Substitutions in a minibinder against a Phytophthora RxLR effector

The target was an RxLR effector protein from Phytophthora.

Target sequence: MPIGKNDFIESKMVVKLFTSRNFKVWSNYATELNKKDPETAMFAALKDVFGEKNVATMIVLGKDSWSSNSVAKKLETAQFKSWYERGQRPDDVLKNMLGVNIREIKMYPREMKIWEDYTRYDLKRKIKY

Starting binder sequence: GLEEFKKIIKKLRKLSDEEEIQFNINLLLYAVEQFEGSDDPKVKVAYKQLVKRVAKRLKKLMKGNPEAQKLLKEIVKKFN

Structure prediction before any mutation:
Amino acid sequence: MPIGKNDFIESKMVVKLFTSRNFKVWSNYATELNKKDPETAMFAALKDVFGEKNVATMIVLGKDSWSSNSVAKKLETAQFKSWYERGQRPDDVLKNMLGVNIREIKMYPREMKIWEDYTRYDLKRKIKY
Amino acid sequence: GLEEFKKIIKKLRKLSDEEEIQFNINLLLYAVEQFEGSDDPKVKVAYKQLVKRVAKRLKKLMKGNPEAQKLLKEIVKKFN
């Protein structure tokens, strides 16, 4: 994979990665190893290579393109599941996973959207209505 | 205060039985509760933004309901 943990992340690089033949081969392999939840395996591997914050950024950028949107949405769900299972509340995600002070959230529209989306995910699993 | 918002939210709940709408009303209440429960002005600004984003979503989901539009506008006005 062309992006390391400290690499600058660009939309073109993310779209190319998520739509590449090598990524597809890797995705098929992850599916064979965990047929019930291959996206969790894929997310865990991406997190190990790129780090939590970089993967969150990659997911946002991948969602902005039609060609990579489907893959990015599946990875987003896997990331939210990982955060939830680790007991991260929405505010914890901002600080611990995204490195954003909630007091400055207006300066970070991408992270604000991630925060809202994860708040929806978290609430849906804690409240029965 | 929070009691005032809860009265508006109670009215809003009566306007639809749709599950997606009810969930977003619950999220709206959550955001308002976090706003009211914070002592930090900048954290309150963050939850104010969440209130506005959820209210906007609800206005879209309930666009055929004039009473819902009125109630949601009333909520947003309290944060301006």

All structures and changes in binding described here were computed, and none was confirmed by measurement.

Round 1. With K42E and A46N, recognition of the target was predicted to deteriorate sharply from that of the starting design, the first template. Binder Lys42 had lain against the like-charged target Arg103, and Ala46 against target Ile102, Ile105 and Trp115. The variant could not be placed reliably, perhaps because a larger, polar asparagine suited that hydrophobic patch poorly.

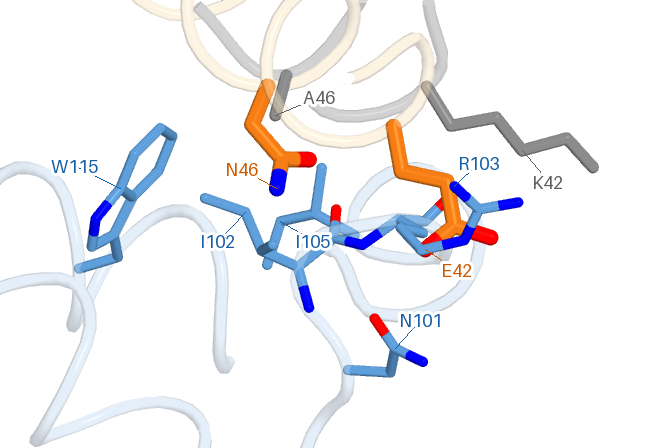
K42E and A46N overlaid on the template pose, with old side chains gray, new ones orange, and target residues including Ile102, Arg103 and Trp115 blue. In every panel, a dashed line is a polar contact in that particular model; the discussion ignores those that don't recur across predictions.

Round 2. In the V45E and R57K variant, predicted recognition was better. Binder Glu45 kept valine's packing against target Lys106 and added a salt bridge, while Lys57 only grazed target Arg120, to which Arg57 had held a like charge close. Either added attraction or eased repulsion could explain the gain, and the variant became the template.

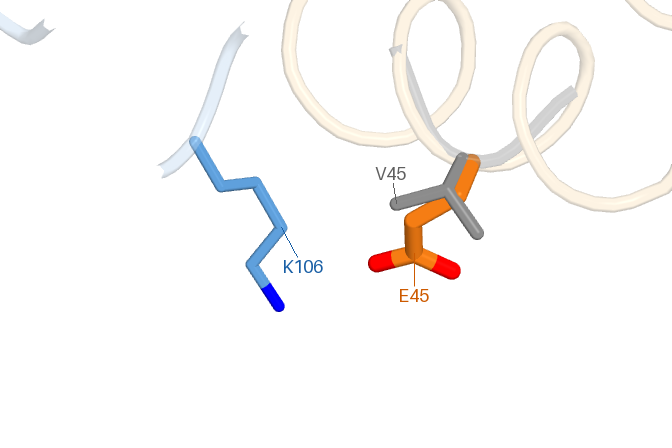
V45E beside target Lys106.

Round 3. Carrying V54D, the binder was expected to bind far less readily. Its Val54 had scarcely reached target Arg120, yet no dependable binding mode remained. The contacts did not explain this, though aspartate may have destabilized the binder's third helix.

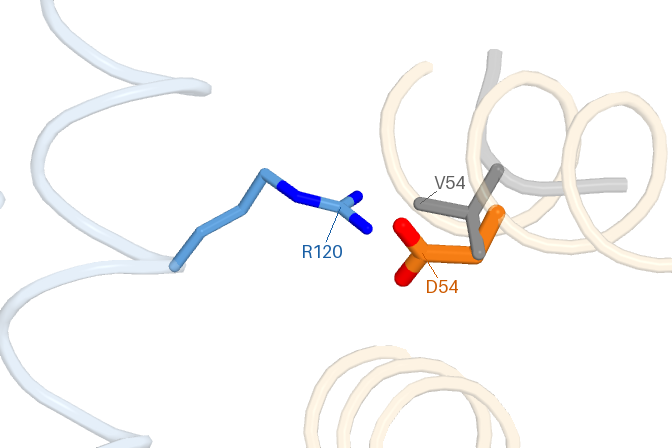
V54D near target Arg120.

Round 4. The R53V variant was modelled as binding much more loosely than the template. Binder Arg53 had rested on target Met112 and formed a salt bridge with Glu116. A short, neutral valine could supply neither the reach nor the charge, which probably explained why the complex became uncertain.

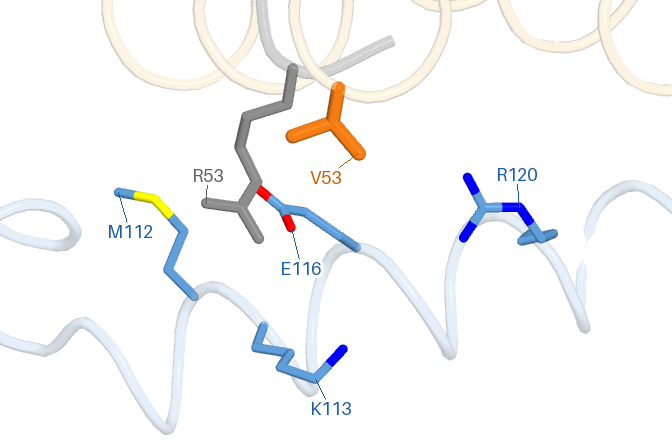
R53V with target Met112, Lys113, Glu116 and Arg120.

Round 5. The computed effect of V43E and K57R on binding was strongly negative. Binder Val43 had brushed target Ile102 and Arg103, and Lys57 target Arg120; the new contacts could not be established. Since the starting design had accommodated Arg57, the new charge at position 43 was the likelier cause.

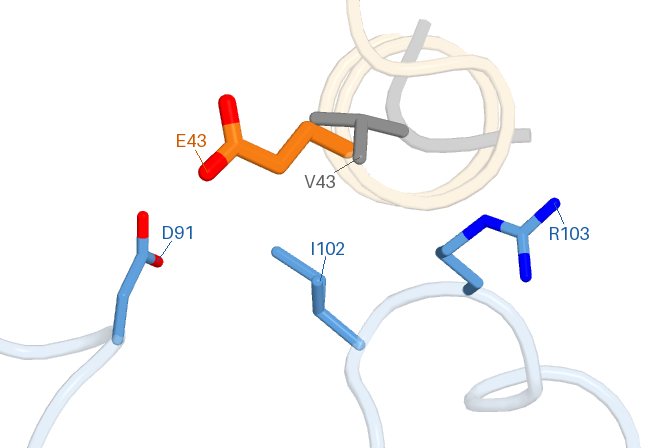
V43E overlaid on the template pose near target Asp91, Ile102 and Arg103.

Round 6. With L27E and L50K, recognition was predicted to deteriorate severely. Binder Leu27 had packed against target Arg120 and Leu123, and Leu50 against target Trp115 and Glu116. No credible complex emerged, suggesting that opposite charges nearby could not make up for lost nonpolar packing.

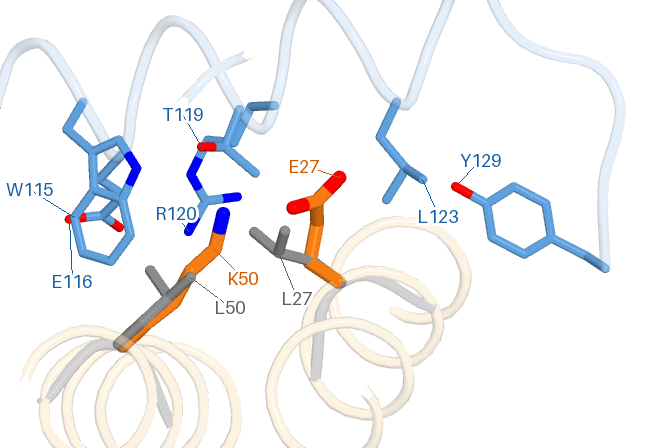
L27E and L50K overlaid on the template pose with target Trp115, Glu116, Arg120 and Leu123.

Round 7. In the L27Y and D40E variant, predicted recognition was far poorer. Tyrosine added bulk where binder Leu27 had met target Arg120 and Leu123, and glutamate lengthened the binder loop residue that had bridged to target Arg103. Either might have spoiled the fit, but the arrangement was too uncertain to tell.

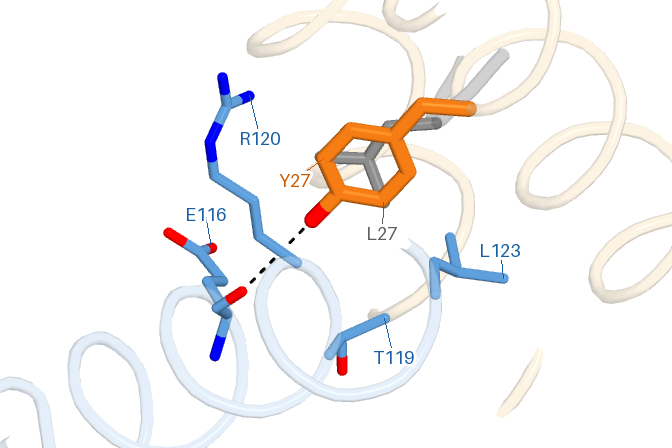
L27Y among target Thr119, Arg120 and Leu123.

Round 8. Bearing L27F and A46I, the binder was expected to engage the target much less readily. Its Leu27 had touched target Arg120 and Leu123, and its Ala46 target Ile102. Both replacements were hydrophobic but larger, so crowding may have been why no clear placement was found.

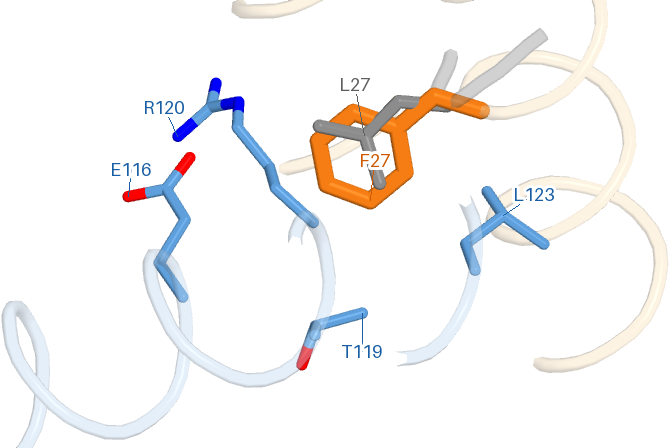
L27F among target Thr119, Arg120 and Leu123.

Round 9. The A46G and Y47W variant was modelled as a far looser binder than the template. Glycine removed the methyl group that had met target Ile102. Tryptophan lacked the hydroxyl of binder Tyr47, which had hydrogen-bonded to target Asp91 while lying against Ile102 and Trp115. Either loss could have left the complex ill defined.

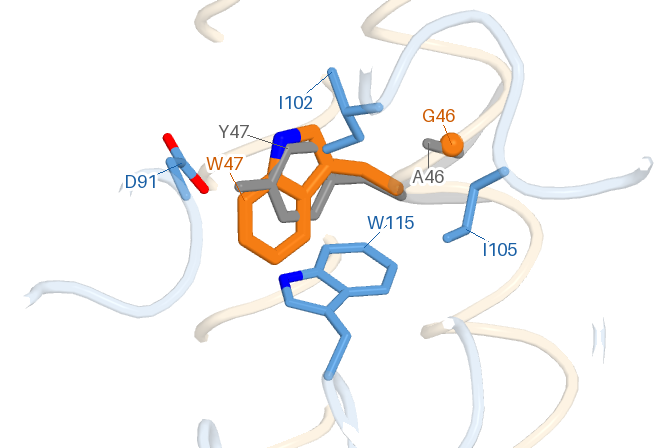
A46G and Y47W with target Asp91, Ile102, Ile105 and Trp115.

Round 10. The predicted effect of N26I and Y47L on binding was heavily negative. Binder Asn26 had leaned on target Tyr129, and leucine at position 47 could not reproduce the hydrogen bond to target Asp91. With no trustworthy structure for the variant, the share of each substitution remained unknown.

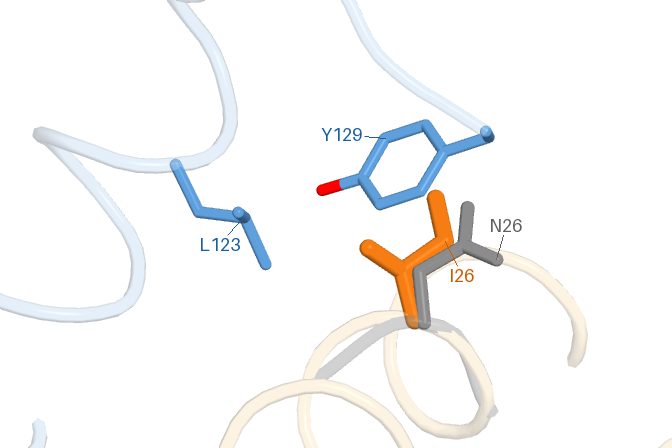
N26I overlaid on the template pose near target Leu123 and Tyr129.

Round 11. With K42E alone, recognition was predicted to deteriorate greatly. Binder Glu42 turned a like-charge encounter with target Arg103 into a salt bridge. Elsewhere, binder Ala46 gained contact with target Trp115, while Tyr47 lost target Ile102. These changes hardly explained so large a decline, and the new charge pair proved a poor guide.

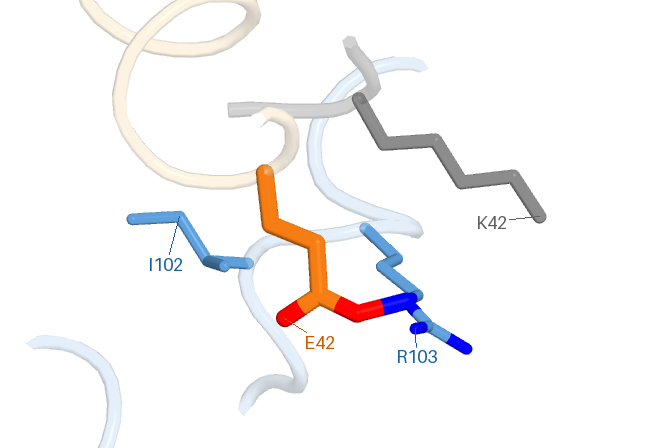
K42E beside target Ile102 and Arg103.

Round 12. In the V43W variant, computed recognition was poorer. Where valine had made only glancing contact, binder Trp43 reached target Asp91, Leu94 and Ile102. Other contacts also formed, but binder Asp40 lost its bridge to target Arg103, and Glu45 and Ala46 their packing against target Lys106 and Ile102. Accommodating the large ring apparently cost more than it returned.

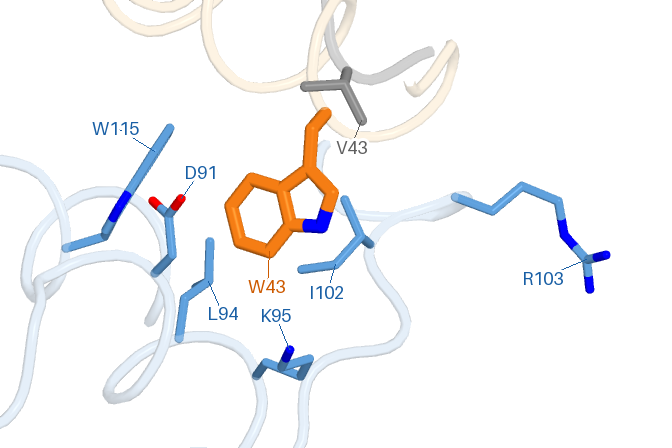
V43W with target Asp91, Leu94, Ile102 and Arg103.

Round 13. Given V43S and V54L, the binder was expected to bind far less readily. Neither valine had more than skimmed the target, so contacts did not account for the unresolved complex. One or both may have supported the binder's own fold.

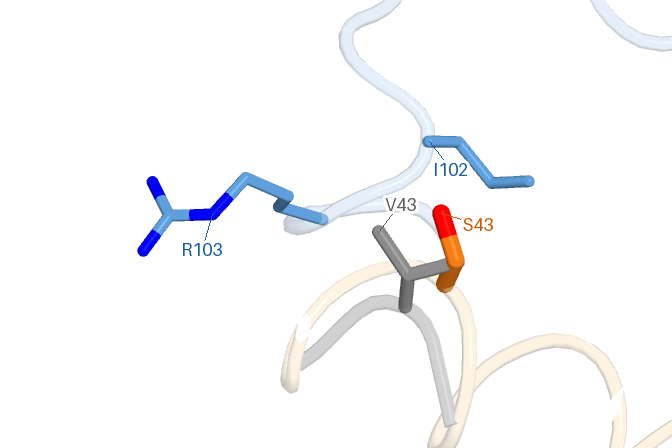
V43S overlaid on the template pose near target Ile102 and Arg103.

Round 14. The N24D and F79V variant was modelled as binding more tightly than the template, and replaced it. Binder Asp24 converted a hydrogen bond with target Arg120 into a salt bridge, while Leu27 and Gln49 picked up target Thr119 and Met112. Binder Lys57 also drew near target Arg120. Position 79 had no lasting target contact before or after, making the bridge a plausible cause, although it was not tested alone.

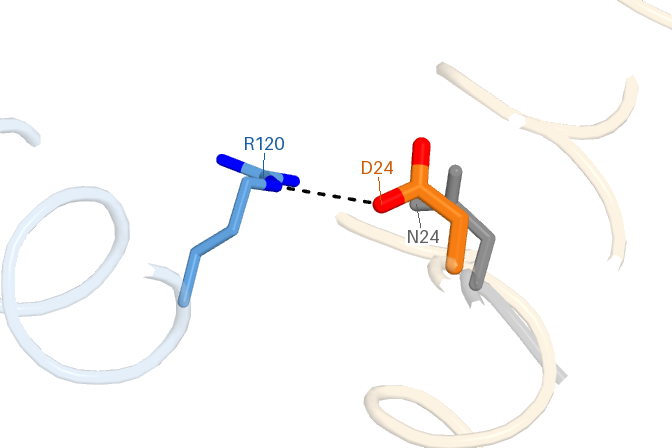
N24D beside target Arg120.

Round 15. The computed effect of K42E and E45K on binding was strongly negative. Binder Glu42 touched target Arg103 without bridging to it, and Lys45 lost both the packing and the salt bridge that Glu45 had made with target Lys106. The swap thus combined a previously unfavorable substitution with probable repulsion between lysines.

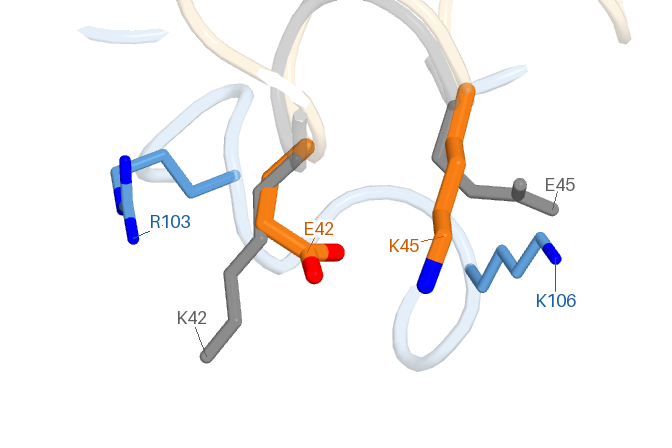
K42E and E45K with target Arg103 and Lys106.

Round 16. With L50K and R53Y, recognition was predicted to fall steeply. Lysine put a charge where binder Leu50 had met target Trp115, and tyrosine removed the charge that had paired with target Glu116. Either could explain why the binder found no convincing position.

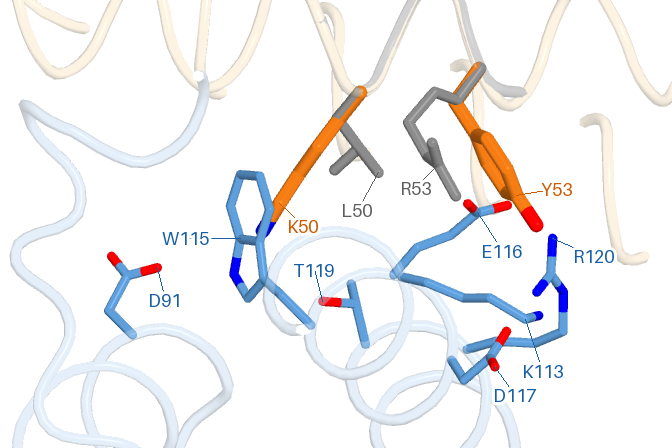
L50K and R53Y overlaid on the template pose with target Lys113, Trp115 and Glu116.

Round 17. In the K42E and A46N variant of the current template, predicted recognition was far poorer. Binder Lys42 had adjoined target Arg103, and Ala46 target Ile102 and Trp115. As in round 1, the complex was indeterminate, so the intervening gains evidently did not offset this pair.

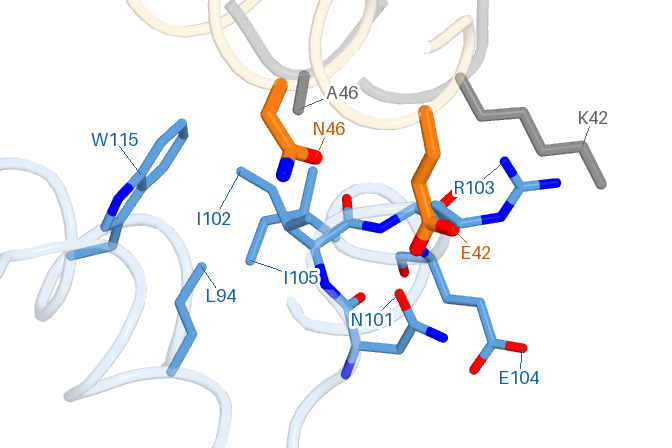
K42E and A46N overlaid on the template pose with target Ile102, Arg103, Ile105 and Trp115.

Round 18. Carrying F23D and Y47F, the binder was expected to bind much less readily. Its Asp23 gave up target Leu123 but formed a salt bridge with Lys124, as did binder Glu19. Binder Phe47, however, kept none of tyrosine's contacts with target Asp91, Ile102 and Trp115. The binder shifted, and its Glu45 lost the bridge to target Lys106, suggesting that the tyrosine hydroxyl had helped anchor the third helix.

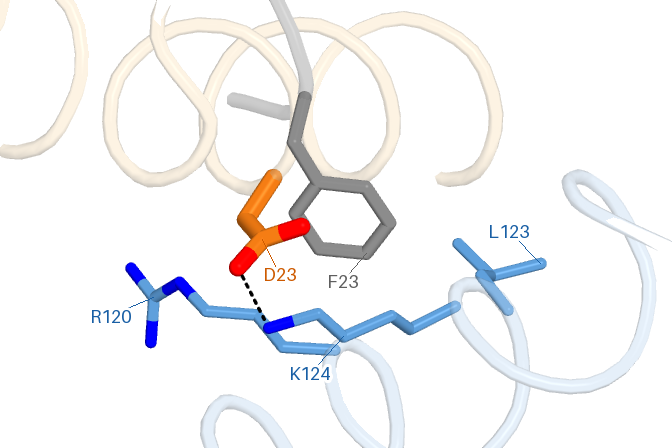
F23D with target Arg120, Leu123 and Lys124.

Round 19. The F23E variant was modelled as a tighter binder and became the template. Binder Phe23 had lain against target Arg120, Leu123 and Lys124, whereas Glu23 met target Lys124 and Tyr129 and formed a salt bridge with the lysine. Binder Tyr30 also gained target Leu123. An acid thus seemed to suit this site, pointing to Y47F as the liability in round 18, although aspartate's shorter reach might also have mattered.

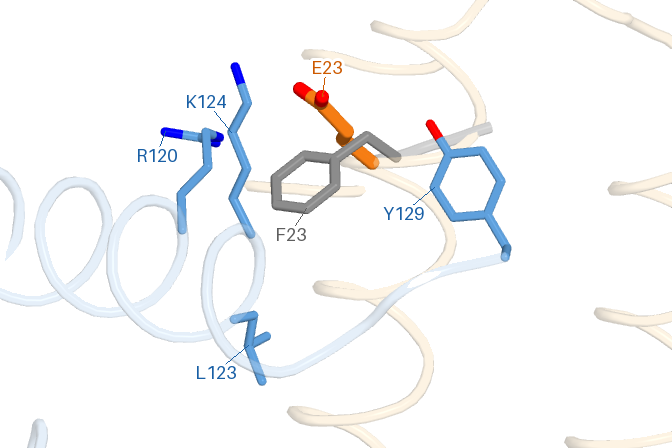
F23E with target Arg120, Leu123, Lys124 and Tyr129.

The best design combined F23E, N24D, V45E, R57K and F79V, and was predicted to bind far better than the start, with a well-defined interface.

Final binder sequence: GLEEFKKIIKKLRKLSDEEEIQEDINLLLYAVEQFEGSDDPKVKEAYKQLVKRVAKKLKKLMKGNPEAQKLLKEIVKKVN

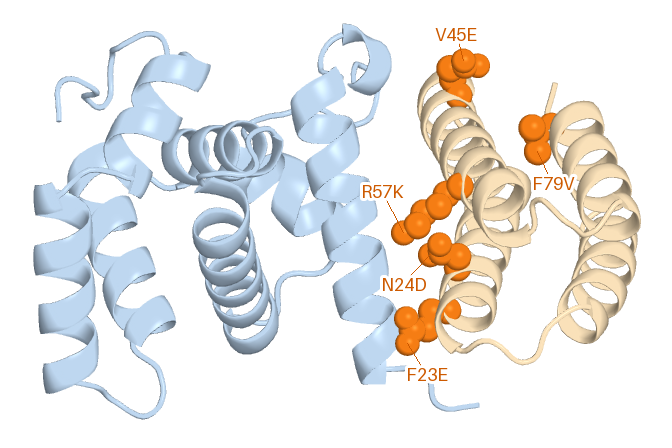
The final complex, with the target pale blue, the binder pale orange and side chains that differ from the start as orange spheres.

The predictions favored a binder that met the target's basic residues with acids: Glu23 for target Lys124, Asp24 for Arg120 and Glu45 for Lys106, though only Glu23 was tested alone. Binder Asp40 and Arg53 supplied further salt bridges to target Arg103 and Glu116. Between these charges, the favored binder kept leucines at 27 and 50 against target Leu123 and Trp115, a small alanine at 46 against Ile102, and a tyrosine at 47 that both packed and hydrogen-bonded to target Asp91.

The predictions disfavored variants that charged or enlarged these nonpolar residues or replaced binder Tyr47, although that evidence came from paired substitutions. They also argued against removing the binder's Arg53, disturbing its Val43 or Val54, or placing glutamate at 42, however inviting a salt bridge with target Arg103 appeared.